# Nanobody variants against a DUF4440 domain-containing protein

The target, a DUF4440 domain-containing protein: MPEAERDAVEAAIEGELRLLDPEVRASADLLGAQLHPEFIEFGSSGGRFDRTDVIVALTEEGARPAPPITASRMTGVRLAPDVVHLTFDTDNNGRLAHRSSLWRRTEDGWLLYFHQATPFTAPPASSLTRHG

The starting nanobody, numbered sequentially along its chain: EVQLVESGGGVVQPGGSLRLSCAASGSLFSKFNMAWYRQAPGKQRELVALISRKGITDSADSVKGRFTISRVNAKDTVYLQMNSLRPEDTALYYCYMFMQMRGAWFEYWGQGTLVTVSS

All structures and outcomes here are computed predictions, and none has been measured in the laboratory.

## The CDR3 loop and K31 of CDR1

Binder M101 rests against target F49, V54 and L58. Does M101→V improve or worsen binding? It improves predicted binding, and this variant becomes the current lead. V101 keeps only the contact with F49, while the backbone of binder W105 gains a hydrogen bond to the backbone of target R64. The compact, branched valine may help the loop settle, even though it touches less of the target.

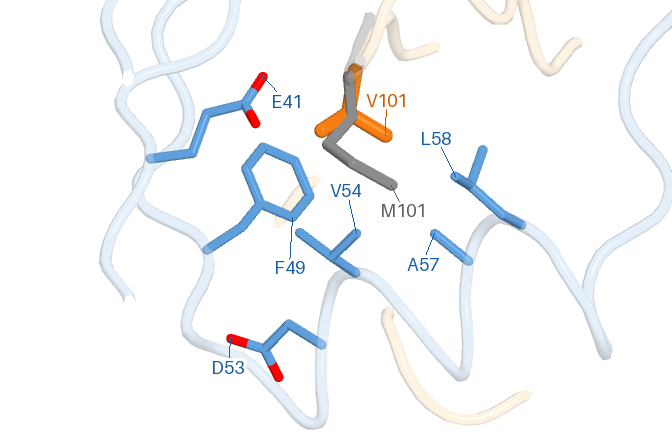
M101→V near target F49, V54 and L58, with the old side chain in gray, the new one in orange and target residues in blue. Throughout, dashed lines are the polar contacts of just the one model drawn; the description keeps to bonds found in a majority of the models.

Binder R102 forms salt bridges with target E16 and E41 and lies against V54, L58 and H115. Does R102→N improve binding? No, predicted binding is worse, and the arginine stays. N102 hydrogen bonds to target R25 and E41 but loses the salt bridges and the packing against V54, L58 and H115. Binder W105 and E107 also let go of target R64. Asparagine is probably too short to fill this site.

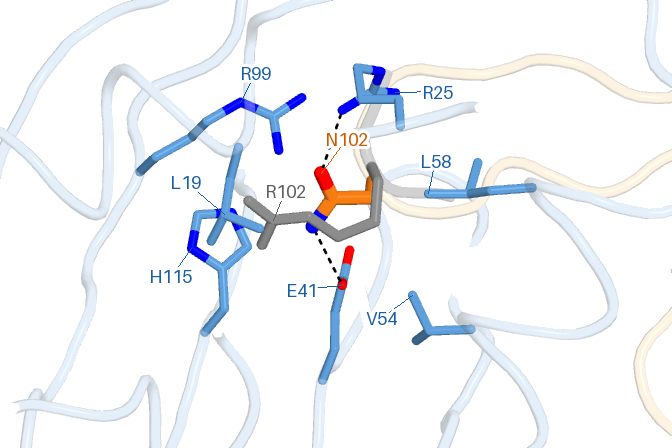
R102→N among target R25, E41, V54, L58 and H115.

Binder K31 makes a salt bridge with target D53, leans on F49 and hydrogen bonds to the backbone of R48. How does K31→T alter the interaction? The modelled interaction is diminished. The variant cannot be placed reliably on the target, so its contacts are unknown. A short, uncharged threonine would presumably be unable to bridge the R48 backbone and D53 as lysine does.

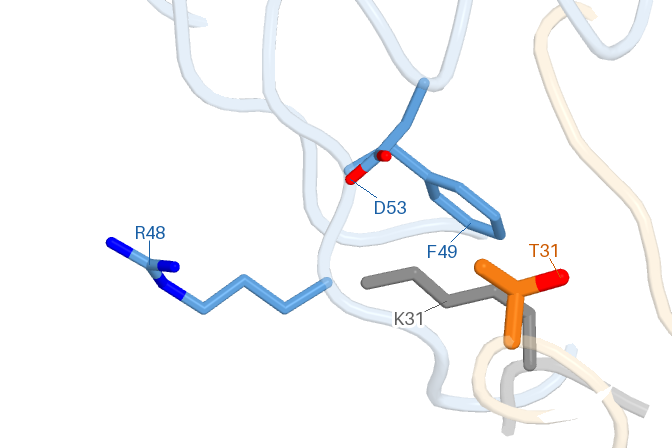
K31→T beside target R48, F49 and D53.

Binder G103 hydrogen bonds through its backbone to target N92. Will the target be bound less tightly after G103→T? Yes, far less tightly according to the prediction, which gives no dependable structure for the complex. Glycine fits cramped spaces and allows backbone angles that other residues resist. A branched threonine may crowd the target or bend the loop right beside binder R102.

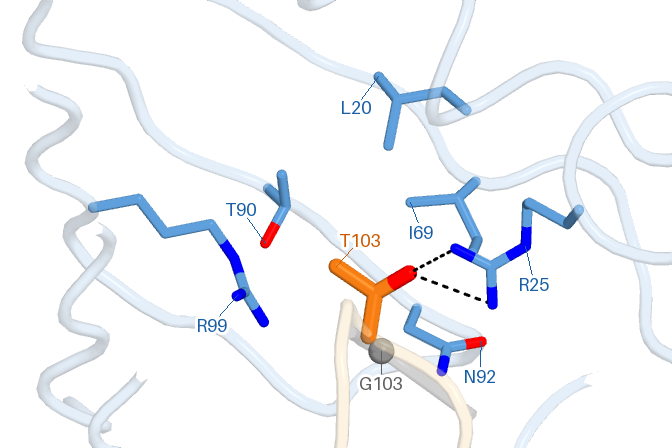
G103→T with target R25, I69, N92 and R99.

The ring of binder F106 lies across target A57, L58 and the stretch from E61 to A63. With F106→T, does the binder become less sticky? Yes, it is predicted to be much less sticky. Its position on the target becomes uncertain. The likely cause is that a small, polar threonine cannot cover the nonpolar helix surface at A57 and L58.

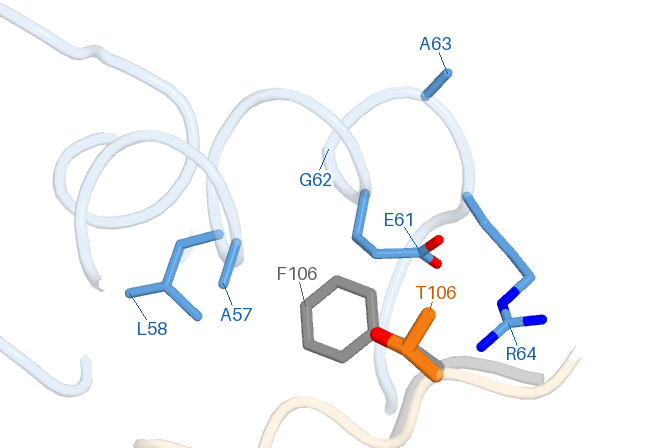
F106→T near target A57, L58 and E61 to R64.

Binder R102 pairs its positive charge with target E16 and E41, although target R25 is also close. Does R102→E improve or worsen binding? It worsens predicted binding greatly, and no trustworthy arrangement of the two proteins emerges. Glutamate would bring a negative charge toward two acidic residues, and that repulsion plausibly outweighs any attraction to R25.

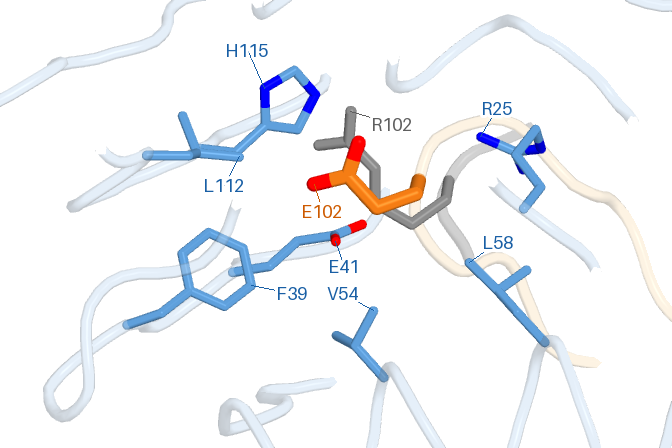
R102→E among target R25, E41, L58 and H115.

Binder K31 reaches target R48, F49 and D53 with a long, positively charged side chain. Does K31→R improve binding? No, it makes computed binding worse. R31 keeps the hydrogen bond to the R48 backbone, the contact with F49 and the salt bridge, but no longer packs against D53. Elsewhere, binder W105 and E107 lose target R64, and E107 pairs with target R95 instead. These shifts do not clearly explain the result, though the broader tip of arginine may fit less well.

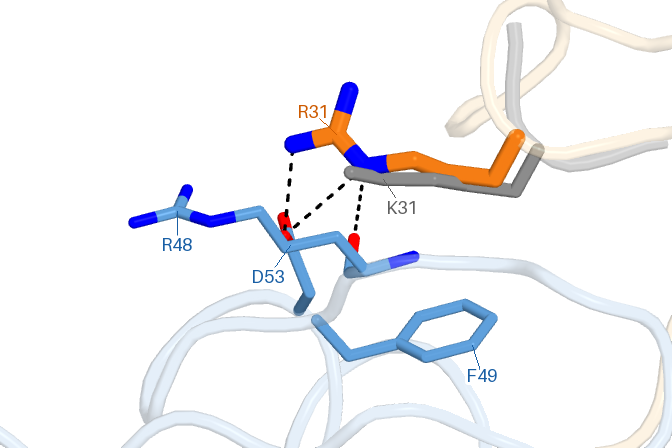
K31→R beside target R48, F49 and D53.

The hydrocarbon stem of binder K31 can account for its packing against target F49, and its charged tip for the salt bridge with D53. How does K31→G alter the interaction? The predicted interaction is sharply diminished, with a structure too uncertain to read contacts from. Glycine removes both stem and tip and may also loosen CDR1, which could explain why it costs more than threonine or arginine.

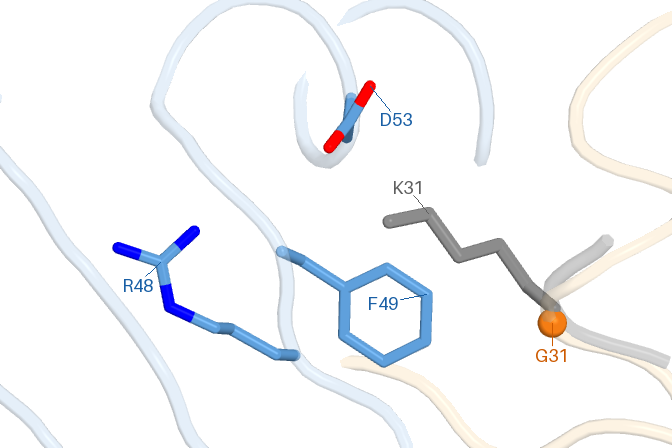
K31→G with target R48, F49 and D53.

Binder M99 sits against the ring of target F49, on a strand. Will the target be bound less tightly after M99→L? Yes, it is expected to be bound far less tightly. There is no reliable model of the new contacts. Both residues are hydrophobic and similar in size, so shape is the likely issue: slender, flexible methionine may fit where forked leucine cannot.

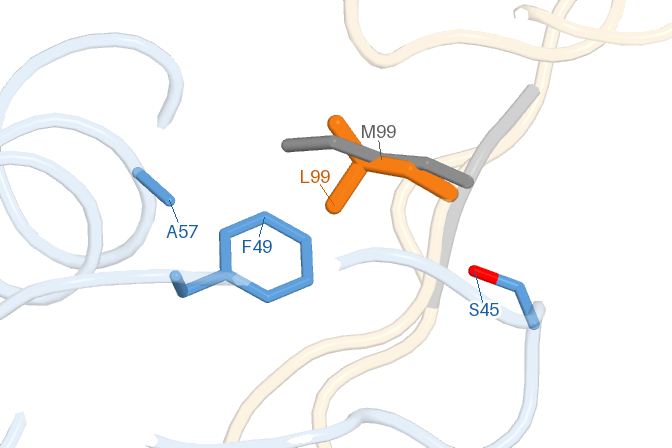
M99→L near target S45, F49 and A57.

## The edge around target E60 to G62

Binder Y108, in CDR3, hydrogen bonds to the backbone of target G62. With Y108→S, does the binder become less sticky? Yes, less sticky in the prediction. S108 makes no lasting contact with the target. Serine also carries a hydroxyl, but it probably needs the length of the tyrosine ring to reach G62.

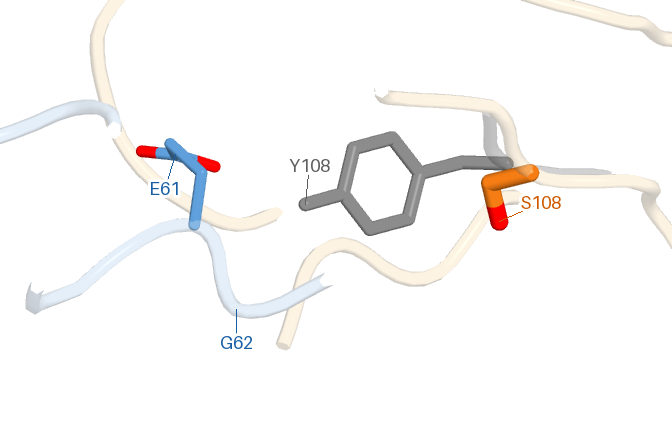
Y108→S beside target E61 and G62.

Binder G26, in CDR1, only grazes target E61. Does G26→D improve or worsen binding? It worsens predicted binding, so the current lead still carries M101→V alone. D26 lies close to target E60, and the two negative charges probably repel. Binder S27, W105 and F106 also lose contacts with target E61, R64 and G62 respectively, although binder E107 gains a salt bridge with target R95.

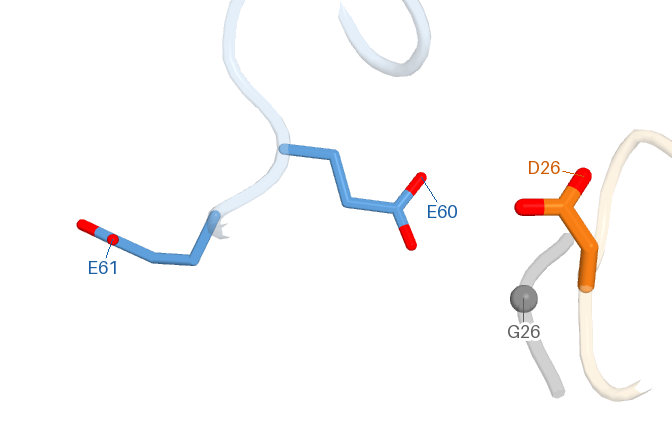
G26→D next to target E60 and E61.

## CDR3 along the target's strands and helix

Binder Q100 hydrogen bonds to target S44 and, through its backbone, to S45. Does Q100→E improve binding? Yes, predicted binding improves greatly, and the replacement joins M101→V in the current lead.

E100 keeps both hydrogen bonds, packs against S44, adds a bond to the S44 backbone and forms a salt bridge with target R99. Binder W105 gains contact with target S45 and binder E107 pairs with target R95, while some contacts with target G62 and R64 disappear. Glutamate has nearly the shape of glutamine, so the new charge pair is the likeliest source of the gain. It appears to outweigh the nearness of acidic target E41.

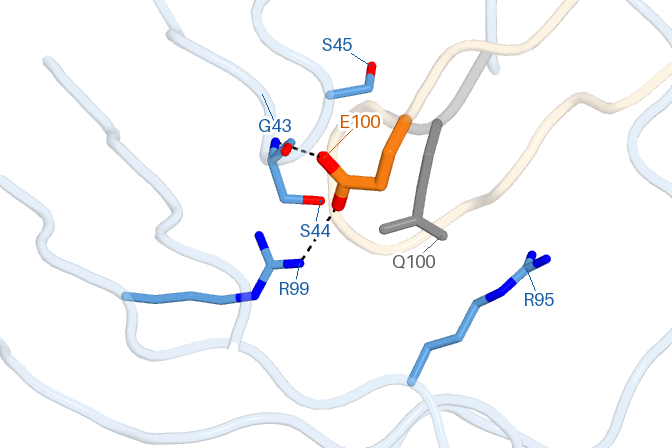
Q100→E with target S44, S45, R95 and R99.

In the current lead, binder R102 still pairs with target E16 and E41, lies against V54 and L58, and hydrogen bonds to H115. How does R102→Q alter the interaction? It leaves the predicted interaction about the same, and the arginine is kept.

Q102 retains the backbone hydrogen bonds to target R25 and E41, bonds to E41 through its side chain, and touches L58. The salt bridges are gone, as is a hydrogen bond from binder R53 to target G46. A positive charge therefore seems dispensable if a neutral, polar side chain reaches far enough. The comparison with the shorter asparagine is imperfect, because that variant lacks E100.

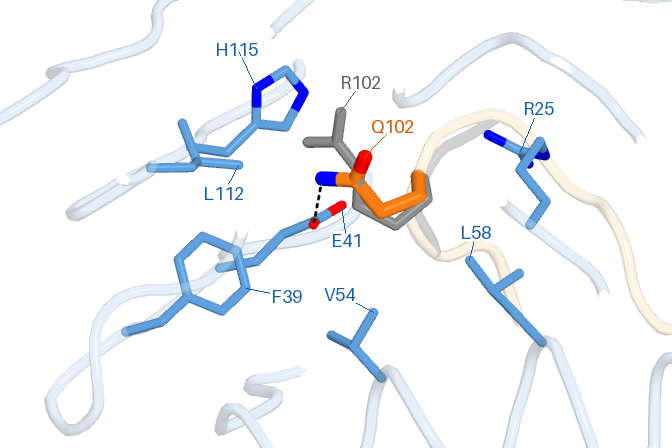
R102→Q among target R25, E41, V54, L58 and H115.

Binder F106 now covers target A57, L58 and E61. Will the target be bound less tightly after F106→W? Yes, the computed result is looser binding. W106 stays on A57 and L58 but loses E61. Together with the threonine variant, this suggests that the surface suits a ring the size of phenylalanine, with the larger tryptophan sitting less snugly.

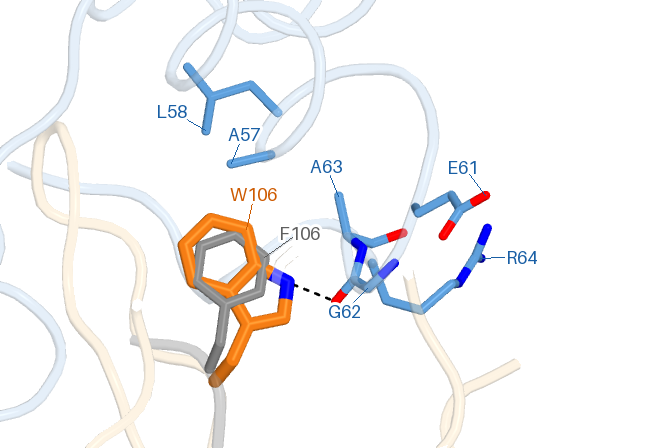
F106→W near target A57, L58 and E61.

## The CDR1 and CDR2 flank

Binder L28, in CDR1, nestles against D53, V56 and A57 on a target helix. With L28→Q, does the binder become less sticky? Yes, it is modelled as less sticky. Q28 merely brushes target D53, V56 and E61, and binder R53 loses its hydrogen bond to target G46. A polar amide is probably a poor partner for the nonpolar patch at V56 and A57.

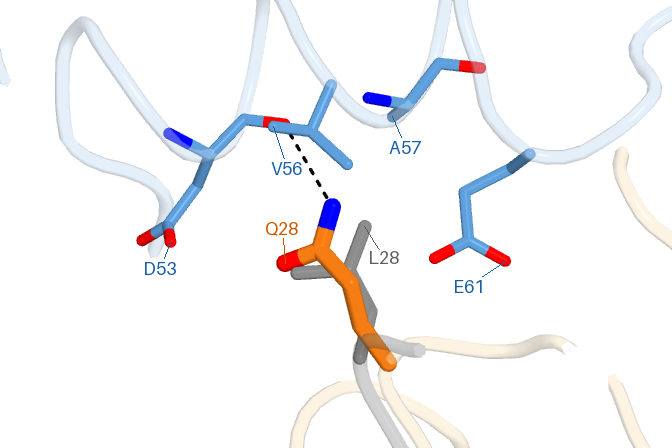
L28→Q beside target D53, V56, A57 and E61.

Binder R53, in CDR2, hydrogen bonds to the backbone of target G46 and rests on G47. Does R53→S improve or worsen binding? It improves predicted binding, and the current lead takes it on alongside M101→V and Q100→E. S53 loses the hydrogen bond and only skims G47, so the contacts do not explain the gain. One possibility is that holding a long, charged side chain here, with no acidic partner, costs more than its contacts return.

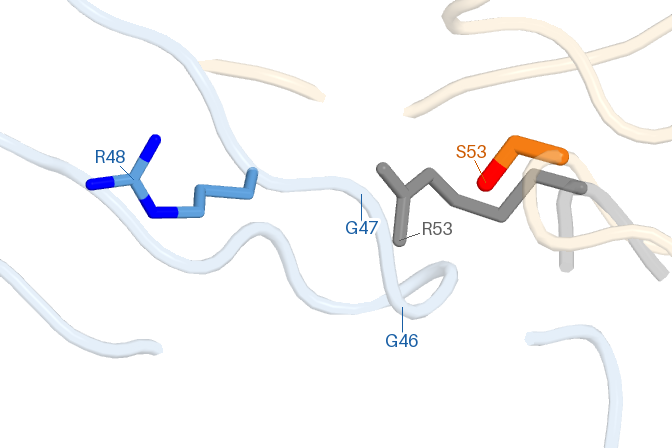
R53→S next to target G46, G47 and R48.

Binder F32, in CDR1, has no consistent contact with the target. Does F32→Y improve binding? No, it is predicted to be roughly neutral, and the current lead is unchanged. Y32 hydrogen bonds to target E61, and binder Y108 gains a bond to the backbone of the same residue. Such bonds may add little when they simply replace bonds to water.

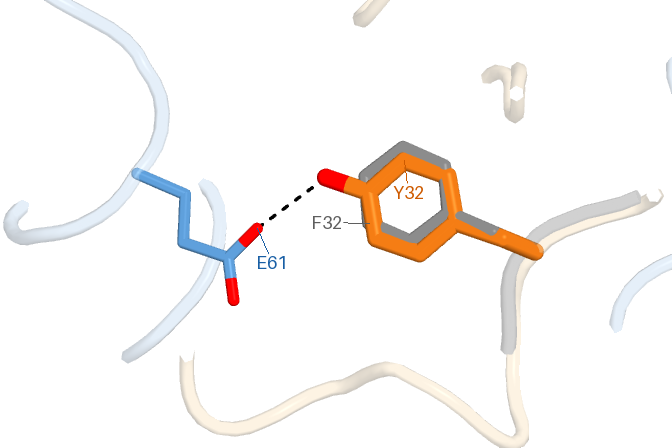
F32→Y beside target E61.

## The interface as a whole

The best design of the series carries R53→S, Q100→E and M101→V. Its predicted binding is far better than that of the starting nanobody, and its interface is modelled with confidence.

Its sequence: EVQLVESGGGVVQPGGSLRLSCAASGSLFSKFNMAWYRQAPGKQRELVALISSKGITDSADSVKGRFTISRVNAKDTVYLQMNSLRPEDTALYYCYMFMEVRGAWFEYWGQGTLVTVSS

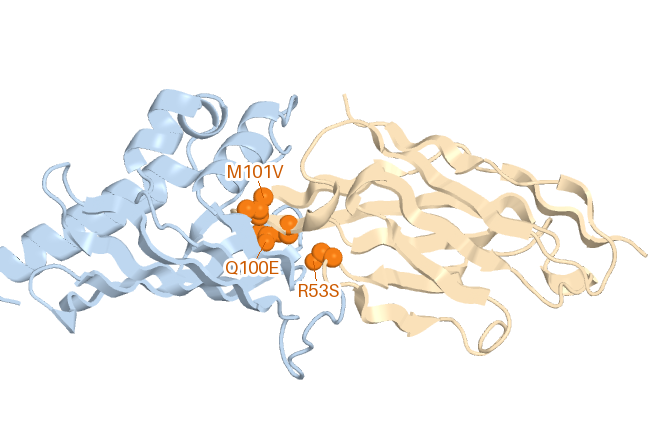
The whole complex, with the target in pale blue, the binder in pale orange and the side chains of binder S53, E100 and V101 as orange spheres.

The predictions favor an interface carried mainly by CDR3. Binder position 100 does best with glutamate, which reaches target R99 while holding the loop at S44 and S45. Against target F49, methionine is preferred to leucine at binder position 99, and valine to methionine at 101. Position 102 suits a long side chain that can hydrogen bond to target E41 and reach L58, with arginine and glutamine about equal. Glycine is favored at 103, phenylalanine at 106 over target A57 and L58, and tyrosine over serine at 108.

Outside CDR3, the predictions favor leucine at binder position 28 against the target helix, lysine at 31 opposite target D53, and a small serine at 53. Position 32 accepts either phenylalanine or tyrosine.

They argue against acidic residues at binder positions 26 and 102, which lie near target glutamates, against shortening the side chains at 31 and 106, and against adding bulk at 103. Chemical similarity is no safeguard either, since K31→R, M99→L and F106→W all lower predicted binding.